Scientist: This site mixes a run of acidic side chains with patches of greasy ones, so a binder has to accommodate charge and bury hydrocarbon side by side. The target is the Inhibitor I9 domain-containing protein from Caulochytrium protostelioides, possibly just one domain of it, and the binder is an antibody Fv, numbered sequentially along each chain.

The target sequence is: MSGKYIITLKDSVTDAQIEAAAKQITEQGGTITERYTSALKGFAVEMPDNGLHSLQAHEHVEDIEPEGEVSAFAKSALNK

The starting design is: VH: EVQLVESGGGLVQPGGSLRLSCAASGFTISKKRMHWVRQAPGKGLEWVASIFYKLGKTYYADSVKGRFTISADTSKNTAYLQMNSLRAEDTAVYYCARIQIGKPFSYWGQGTLVTVSS VL: DIQMTQSPSSLSASVGDRVTITCRASQSIGSNLAWYQQKPGKAPKLLIYSASSLKSGVPSRFSGSRSGTDFTLTISSLQPEDFATYYCQQLFLIPITFGQGTKVEIK

The predicted pose of the binder on its target:
Amino acid sequence: MSGKYIITLKDSVTDAQIEAAAKQITEQGGTITERYTSALKGFAVEMPDNGLHSLQAHEHVEDIEPEGEVSAFAKSALNK
Amino acid sequence: EVQLVESGGGLVQPGGSLRLSCAASGFTISKKRMHWVRQAPGKGLEWVASIFYKLGKTYYADSVKGRFTISADTSKNTAYLQMNSLRAEDTAVYYCARIQIGKPFSYWGQGTLVTVSS
Amino acid sequence: DIQMTQSPSSLSASVGDRVTITCRASQSIGSNLAWYQQKPGKAPKLLIYSASSLKSGVPSRFSGSRSGTDFTLTISSLQPEDFATYYCQQLFLIPITFGQGTKVEIK
């Protein structure tokens, strides 16, 4: 069972910590579909439902949010 | 301390419009997903809409798509719910909420009543 | 969409009784379920997150468990202040959905 999520990182994370978080996401069976580096730091992911537990406790993760229907127009505007 | 304060509820005729506000303190709303959840009198909870401002993401329940618009004013740390083409079934207490997956944090305002009747 | 089927819709019990409320998810949600208590005129209050984790400050008579897509809230010894309506909520996918609620009344 996989869901789509947005994982945000704390504002204070370094590039090395961002890459470590990305590696842990893939180690937990996740697929990173998008990276956020501008307005905030984070990832859009597809994750197994059993992969979220360790990420929810991760020291550099700020939030994990479920994904649903999203306006493609608003997404394009923020990534610029 | 996290606080959420809703305002803007009232009596409105069917087909009318109303804008609800959710003033937040204790966190920056533009960096968090914010929700509107409503409860019709004597009924259960129904999710209405969500916004994640910094990612430009908005989400709507099917029952309100095309009629309601969620937005935010980051300079006022306030989220809004613009409700157009109101119907009797939109009558409810409207809560704004910050709800977090997998953590003990769930913050709700005290609600604002919207009554849609002739 | 994930439907949450909550039962019973209401119950009457005496102080000291063991009370069990169930929710069934229409598909797997892992442990991404919360339980709320709501008293009249008030916003919902979080009791249990992640299916079985008790929020700090909530009495230990409250507990949550999961078996597959079946979730249970248990009050081991009902107290007078536990009169309320209880809701489960899934947090796995948008749209976020709630159970229909269970109203707990004292006999």

Colleague: All structures and outcomes here are computed, not measured.

Scientist: Heavy-chain Ile101 in CDR-H3 rests against target Glu65 and Pro66. Does I101V make the binder stickier?

Colleague: No, it is predicted to be about equally sticky, so the starting design remains the current lead. Valine touches target Ile64 and Pro66, apparently packing well enough with one carbon fewer.

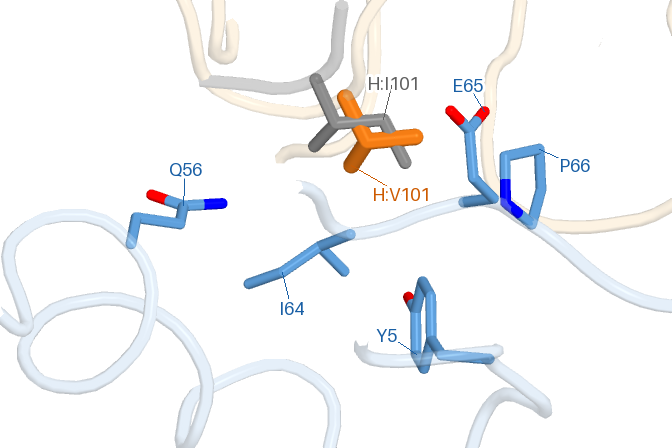
Heavy-chain I101V near target Ile64, Glu65 and Pro66, with the old side chain gray, the new one orange and target residues blue. The close-ups each come from a single predicted structure, whose polar contacts are dashed; the text goes by what most predictions agree on, which may be fewer bonds.

Scientist: Heavy-chain Leu55 in CDR-H2 sits on target Ile6, Tyr36 and Leu40. With L55F, would binding suffer?

Colleague: Yes, predicted binding suffers, and the change is dropped. No reliable pose emerges. The patch is hydrophobic, but a flat ring may fit it less well than branched leucine.

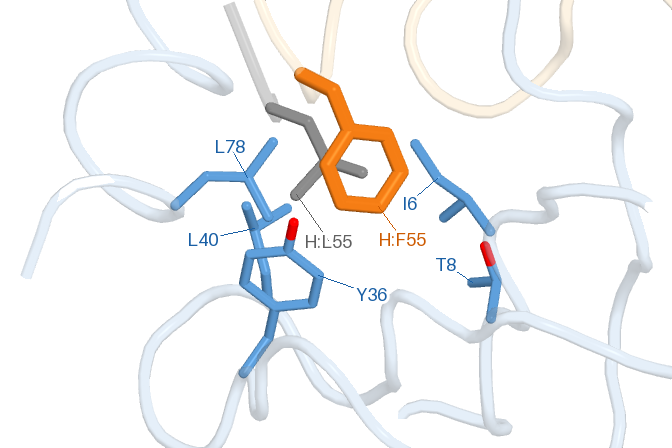
Heavy-chain L55F near target Ile6, Tyr36 and Leu40.

Scientist: Heavy-chain Arg33 in CDR-H1 contacts target Glu65, hydrogen-bonds to the Pro66 backbone and pairs with Glu67. Light-chain Leu91 in CDR-L3 grazes Pro66. Does heavy-chain R33M/light-chain L91D weaken binding?

Colleague: Yes, it is predicted to, so neither stays. The pose is uncertain. Removing a positive charge and adding a negative one could be unfavorable near these acids, but the two effects cannot be separated.

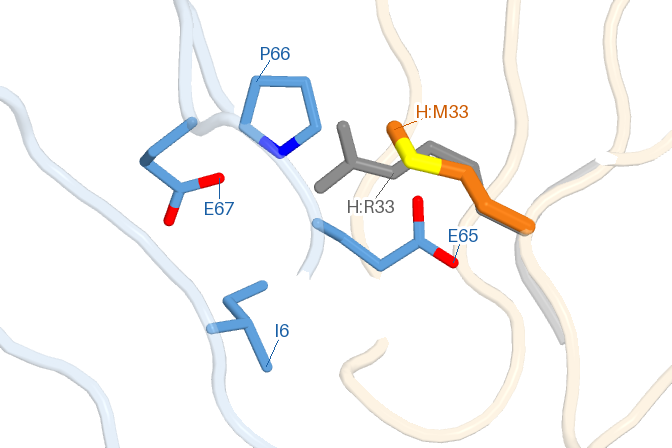
Heavy-chain R33M, laid onto the earlier pose, near target Glu65, Pro66 and Glu67.

Scientist: Heavy-chain Lys103 in CDR-H3 only brushes target Gln56, Val61 and Glu62. Is K103P tighter or looser than the current lead?

Colleague: Looser in the prediction, so lysine stays. The placement is unreliable, but proline removes a charge and restricts the backbone, which might reshape the loop.

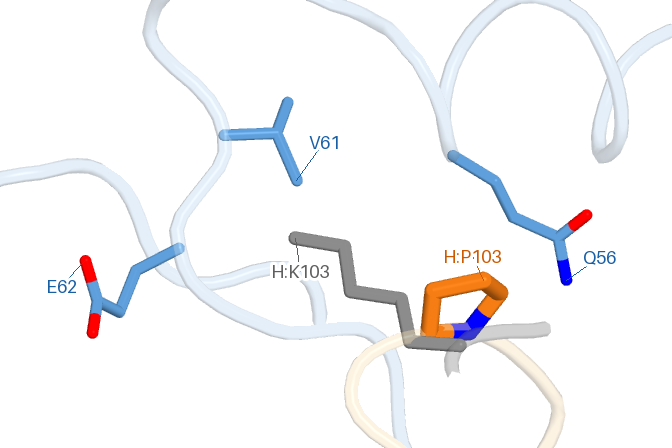
Heavy-chain K103P near target Gln56, Val61 and Glu62.

Scientist: Heavy-chain Phe52 in CDR-H2 lies across target Ile6, Thr8, Leu40 and Glu65. Does F52N make the binder stickier?

Colleague: No, it is predicted to be far less sticky, and is discarded. There is no dependable pose. A small polar amide probably cannot cover the surface that the ring does.

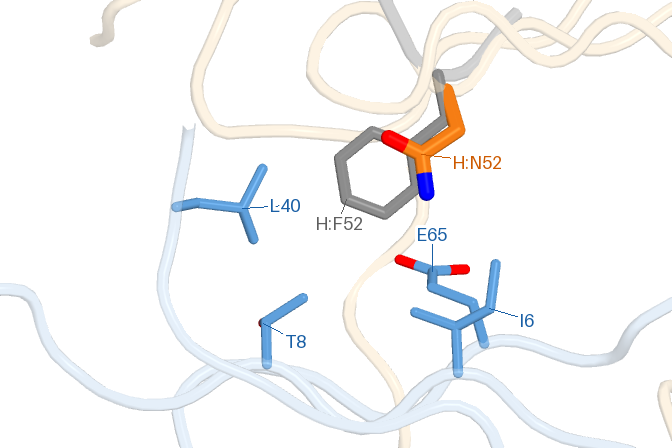
Heavy-chain F52N, laid onto the earlier pose, near target Ile6, Thr8, Leu40 and Glu65.

Scientist: Heavy-chain Arg98 in CDR-H3 forms salt bridges with target Asp63 and Glu65. Would binding suffer with R98S?

Colleague: Yes, badly, by the prediction, so arginine stays. The complex has no clear arrangement. Serine presumably lacks the reach and charge to serve those carboxylates.

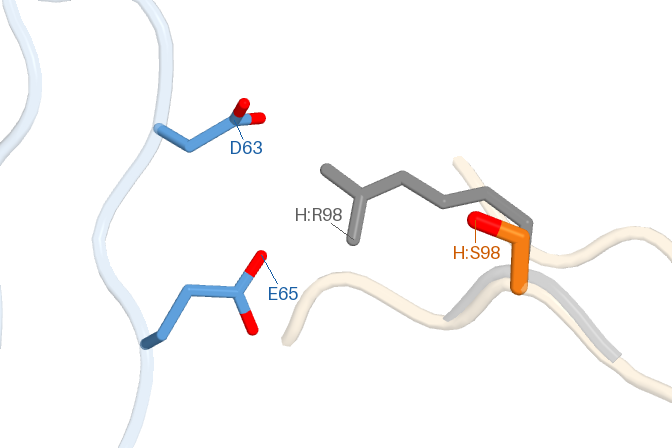
Heavy-chain R98S, laid onto the earlier pose, near target Asp63 and Glu65.

Scientist: Heavy-chain Lys54 in CDR-H2 leans on target Ala39 and Leu40 and hydrogen-bonds to the Ala39 backbone. Does K54A weaken binding?

Colleague: No, it strengthens predicted binding, and this becomes the current lead. Alanine touches only Leu40, and heavy-chain Tyr59 loses contact with target Glu69. The contacts don't explain the gain, though holding a flexible, charged lysine against a greasy spot may be costly.

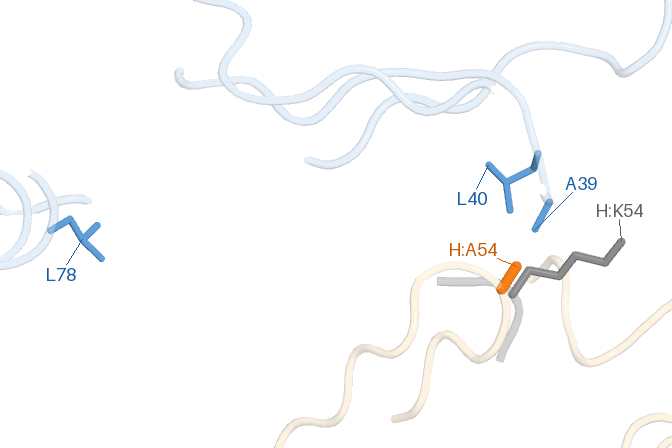
Heavy-chain K54A near target Ala39 and Leu40.

Scientist: In this lead, heavy-chain Arg33 rests on target Glu65 and hydrogen-bonds to the Pro66 backbone. Is R33F tighter or looser?

Colleague: Tighter, as modelled, so it joins K54A in the current lead. Phenylalanine lies against Glu65 and hydrogen-bonds to it through its own backbone. Heavy-chain Ile101 and light-chain Asn32 now reach target Tyr5, and heavy-chain Lys31 reaches Leu40, while CDR-H2 gives up some contacts. The ring may help the whole interface settle differently.

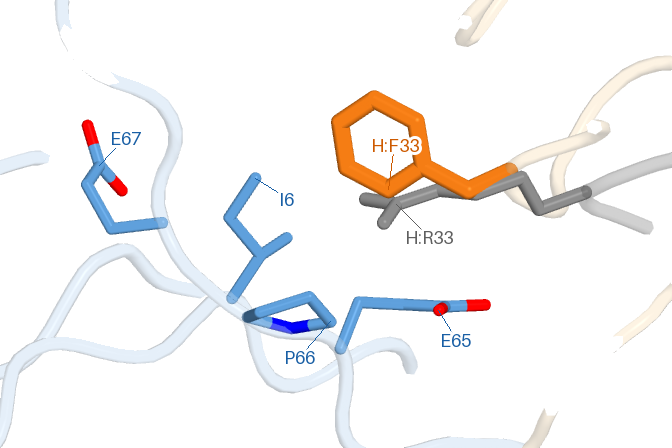
Heavy-chain R33F near target Glu65, Pro66 and Glu67.

Scientist: Heavy-chain Phe52 now covers target Thr8 and Leu40. Does F52V make the binder stickier?

Colleague: No, far less sticky in the prediction, so it is rejected. Valine keeps no steady contact, and although new contacts form nearby, hydrogen bonds to target Tyr5, Glu65 and Glu67 disappear. Together with the asparagine result, this suggests that size matters here and greasiness alone is insufficient.

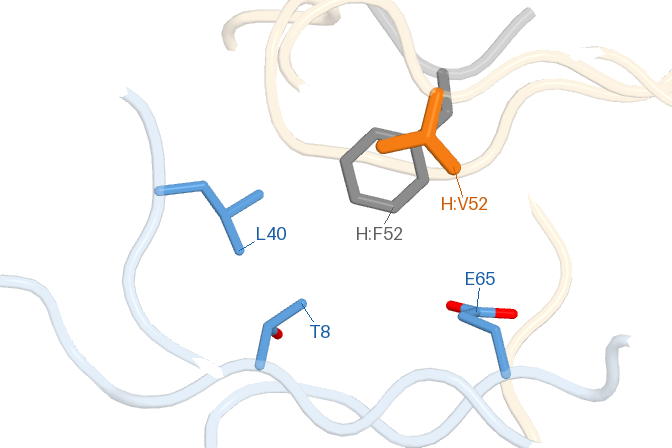
Heavy-chain F52V near target Thr8, Leu40 and Glu65.

Scientist: Light-chain Asn32 in CDR-L1 hydrogen-bonds to target Tyr5. Would binding suffer with N32D?

Colleague: No, it is expected to hold steady, and the current lead is unchanged. Aspartate keeps the bond and nestles against Tyr5, while light-chain Arg66 pairs with target Asp49. Either side chain can accept a hydrogen bond from tyrosine, which may explain the tie.

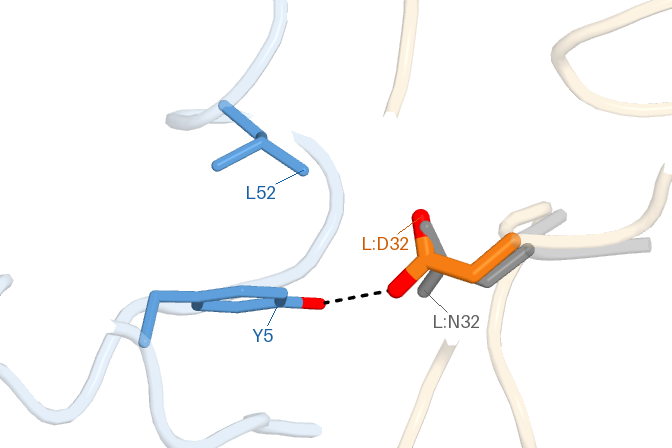
Light-chain N32D near target Tyr5 and Leu52.

Scientist: Heavy-chain Lys31 pairs with target Asp11 and touches Leu40. Heavy-chain Ile101 contacts Tyr5, Glu65 and Pro66, with a backbone hydrogen bond to Gln56. Does K31W/I101Y weaken binding?

Colleague: Yes, sharply in the prediction, so both are dropped. No convincing pose appears. The lost salt bridge or crowding by either large ring could be responsible.

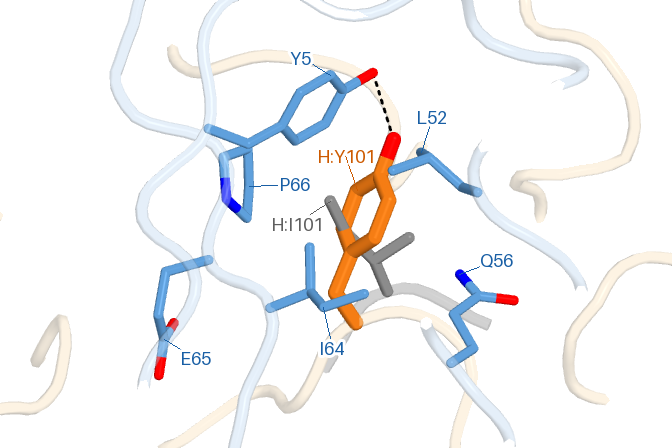
Heavy-chain I101Y near target Tyr5, Gln56, Glu65 and Pro66.

Scientist: Heavy-chain Lys32 forms salt bridges with target Glu62 and Asp63, and light-chain Leu91 sits on Pro66. Is heavy-chain K32E/light-chain L91W tighter or looser?

Colleague: Looser, as computed, so neither is kept. The binder adopts another pose, with the glutamate skimming target Gln56 and the tryptophan on Ser54 and Ala57. Charge repulsion is a plausible cause, but so is the added bulk.

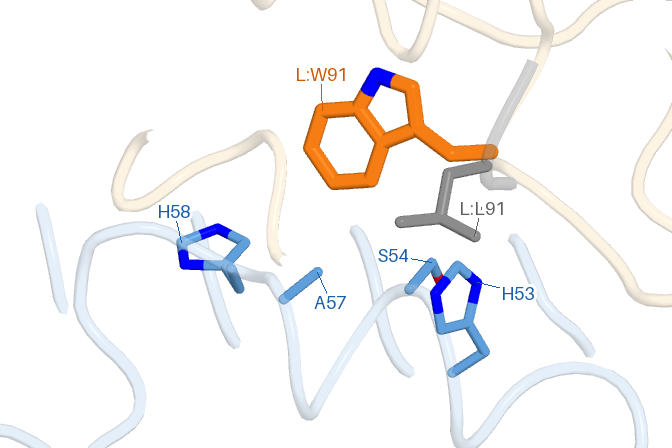
Light-chain L91W near target Ser54 and Ala57, with the old binder laid onto the new pose.

Scientist: Light-chain Gly30 in CDR-L1 hardly reaches target Asp49. Light-chain Ile94 in CDR-L3 touches Pro66 and makes backbone hydrogen bonds with Glu67 and Glu69. Does G30L/I94W make the binder stickier?

Colleague: Yes, it is predicted to be far stickier, and both enter the current lead. Leucine covers target Met1 and Asp49. Tryptophan spreads over Pro66, Glu69 and Phe73 and hydrogen-bonds to the Pro66 backbone, while its main chain pairs with Gly68 and Val70. CDR-H3 also gains hydrogen bonds to the target's Ile64 backbone. More buried surface probably helps, though neither change can be credited alone.

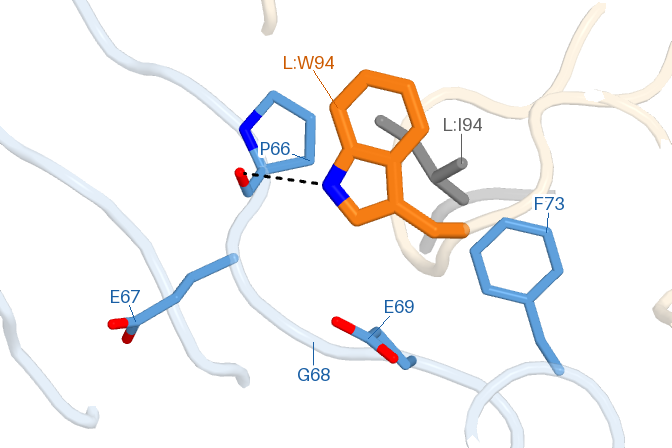
Light-chain I94W near target Pro66, Gly68, Glu69 and Phe73.

Scientist: Heavy-chain Leu55 still sits on target Ile6, Tyr36 and Leu40. Would binding suffer with L55P?

Colleague: Yes, predicted binding suffers greatly, so leucine stays. The pose is unresolved. Proline likely falls short of the patch and may distort CDR-H2.

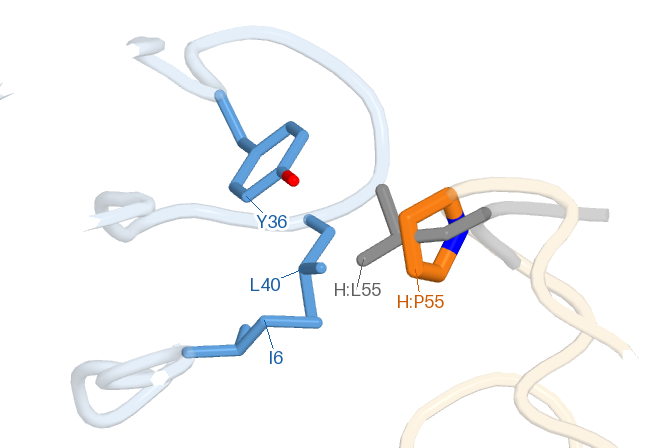
Heavy-chain L55P near target Ile6, Tyr36 and Leu40.

Scientist: Heavy-chain Arg98 still bridges target Asp63 and Glu65. Does R98F weaken binding?

Colleague: Yes, the predicted loss is large, and the change is discarded. No trustworthy pose results. Phenylalanine supplies bulk but, like serine, would leave the acids without a countercharge.

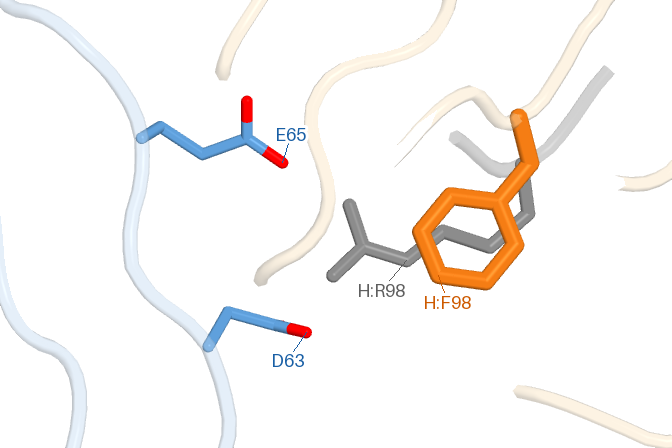
Heavy-chain R98F near target Asp63 and Glu65.

Scientist: Heavy-chain Leu55 covers its hydrophobic patch, while Ile101 touches target Tyr5, Ile64 and Pro66 and pairs backbones with Ile64. Is L55T/I101V tighter or looser?

Colleague: Far looser in the prediction, so the current lead stands. The placement is doubtful. Since I101V alone was neutral, the short, polar threonine is the likelier cause, though that comparison involved an earlier lead.

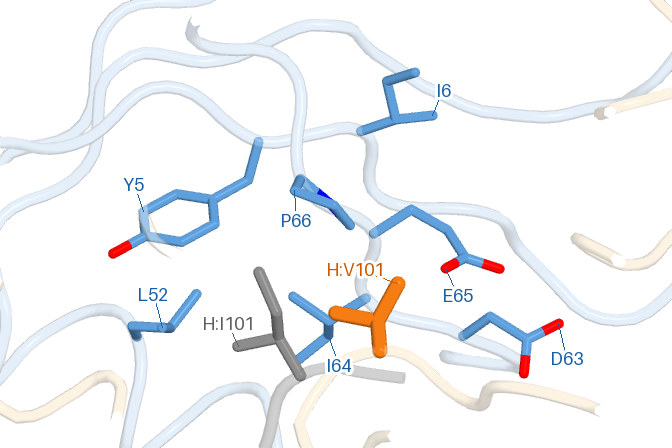
Heavy-chain I101V, laid onto the earlier pose, near target Tyr5, Ile64 and Pro66.

Scientist: Does heavy-chain L55S, replacing the leucine on target Ile6, Tyr36 and Leu40, make the binder stickier?

Colleague: No, it is predicted to be much less sticky, and is dropped. Again no firm pose emerges. Serine would leave the patch uncovered. With larger and smaller replacements both losing, leucine's shape appears to matter.

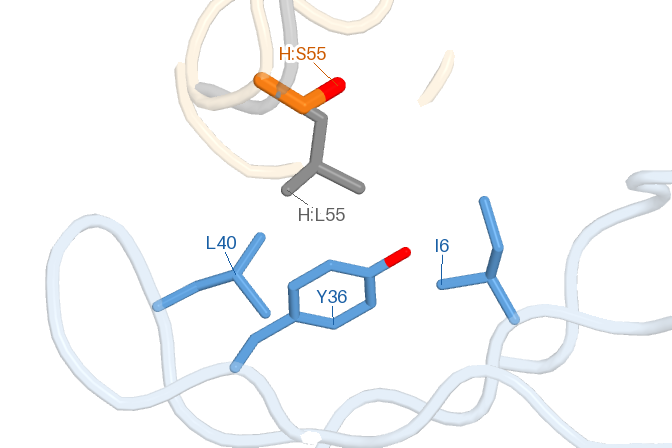
Heavy-chain L55S, laid onto the earlier pose, near target Ile6, Tyr36 and Leu40.

Scientist: Would binding suffer with heavy-chain R98N, at the position that pairs with target Asp63 and Glu65?

Colleague: Yes, severely, as modelled, so arginine remains. The pose cannot be pinned down. Asparagine can hydrogen-bond, but like the other replacements it is neutral and probably too short to span both acids.

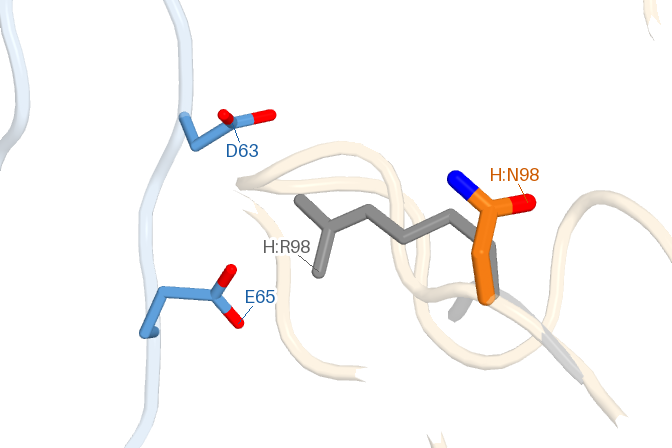
Heavy-chain R98N, laid onto the earlier pose, near target Asp63 and Glu65.

Scientist: Which design is best overall?

Colleague: The one carrying heavy-chain R33F/K54A and light-chain G30L/I94W. It is predicted to bind far better than the starting design, with a confidently modelled interface.

Its sequence is: VH: EVQLVESGGGLVQPGGSLRLSCAASGFTISKKFMHWVRQAPGKGLEWVASIFYALGKTYYADSVKGRFTISADTSKNTAYLQMNSLRAEDTAVYYCARIQIGKPFSYWGQGTLVTVSS VL: DIQMTQSPSSLSASVGDRVTITCRASQSILSNLAWYQQKPGKAPKLLIYSASSLKSGVPSRFSGSRSGTDFTLTISSLQPEDFATYYCQQLFLWPITFGQGTKVEIK

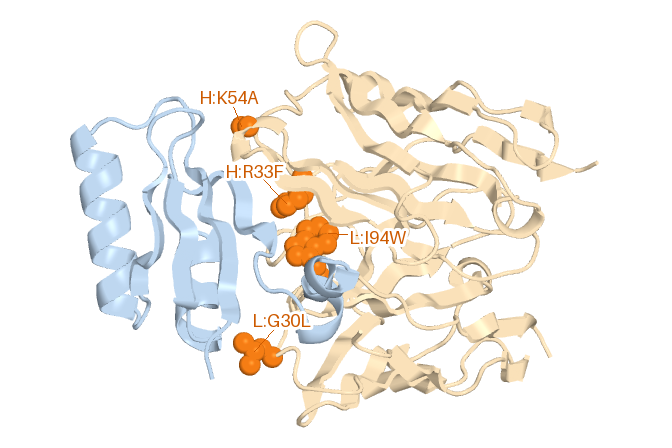
The final complex, with the target pale blue, the binder pale orange and side chains that differ from the start as orange spheres.

Scientist: So what does this target want from a binder?

Colleague: The predictions favor positive charge placed precisely, above all heavy-chain Arg98 against target Asp63 and Glu65. Heavy-chain Lys31 and Lys32 also pair with acids, though neither was changed alone. On the hydrophobic patch around target Leu40, they favor a large ring at heavy-chain 52 and leucine at 55, with small alanine at neighboring 54. At heavy-chain 33, phenylalanine is preferred to arginine despite the nearby acids. In the light chain, they favor Leu30 and Trp94 together, reaching target Met1 at one edge and the stretch from Pro66 to Phe73 at the other.

Heavy-chain 101 tolerated valine in the starting design, and light-chain 32 accepts asparagine or aspartate. The predictions argue against neutralizing heavy-chain 98, shrinking 52, giving 55 a smaller or aromatic side chain, and putting proline at 55 or 103.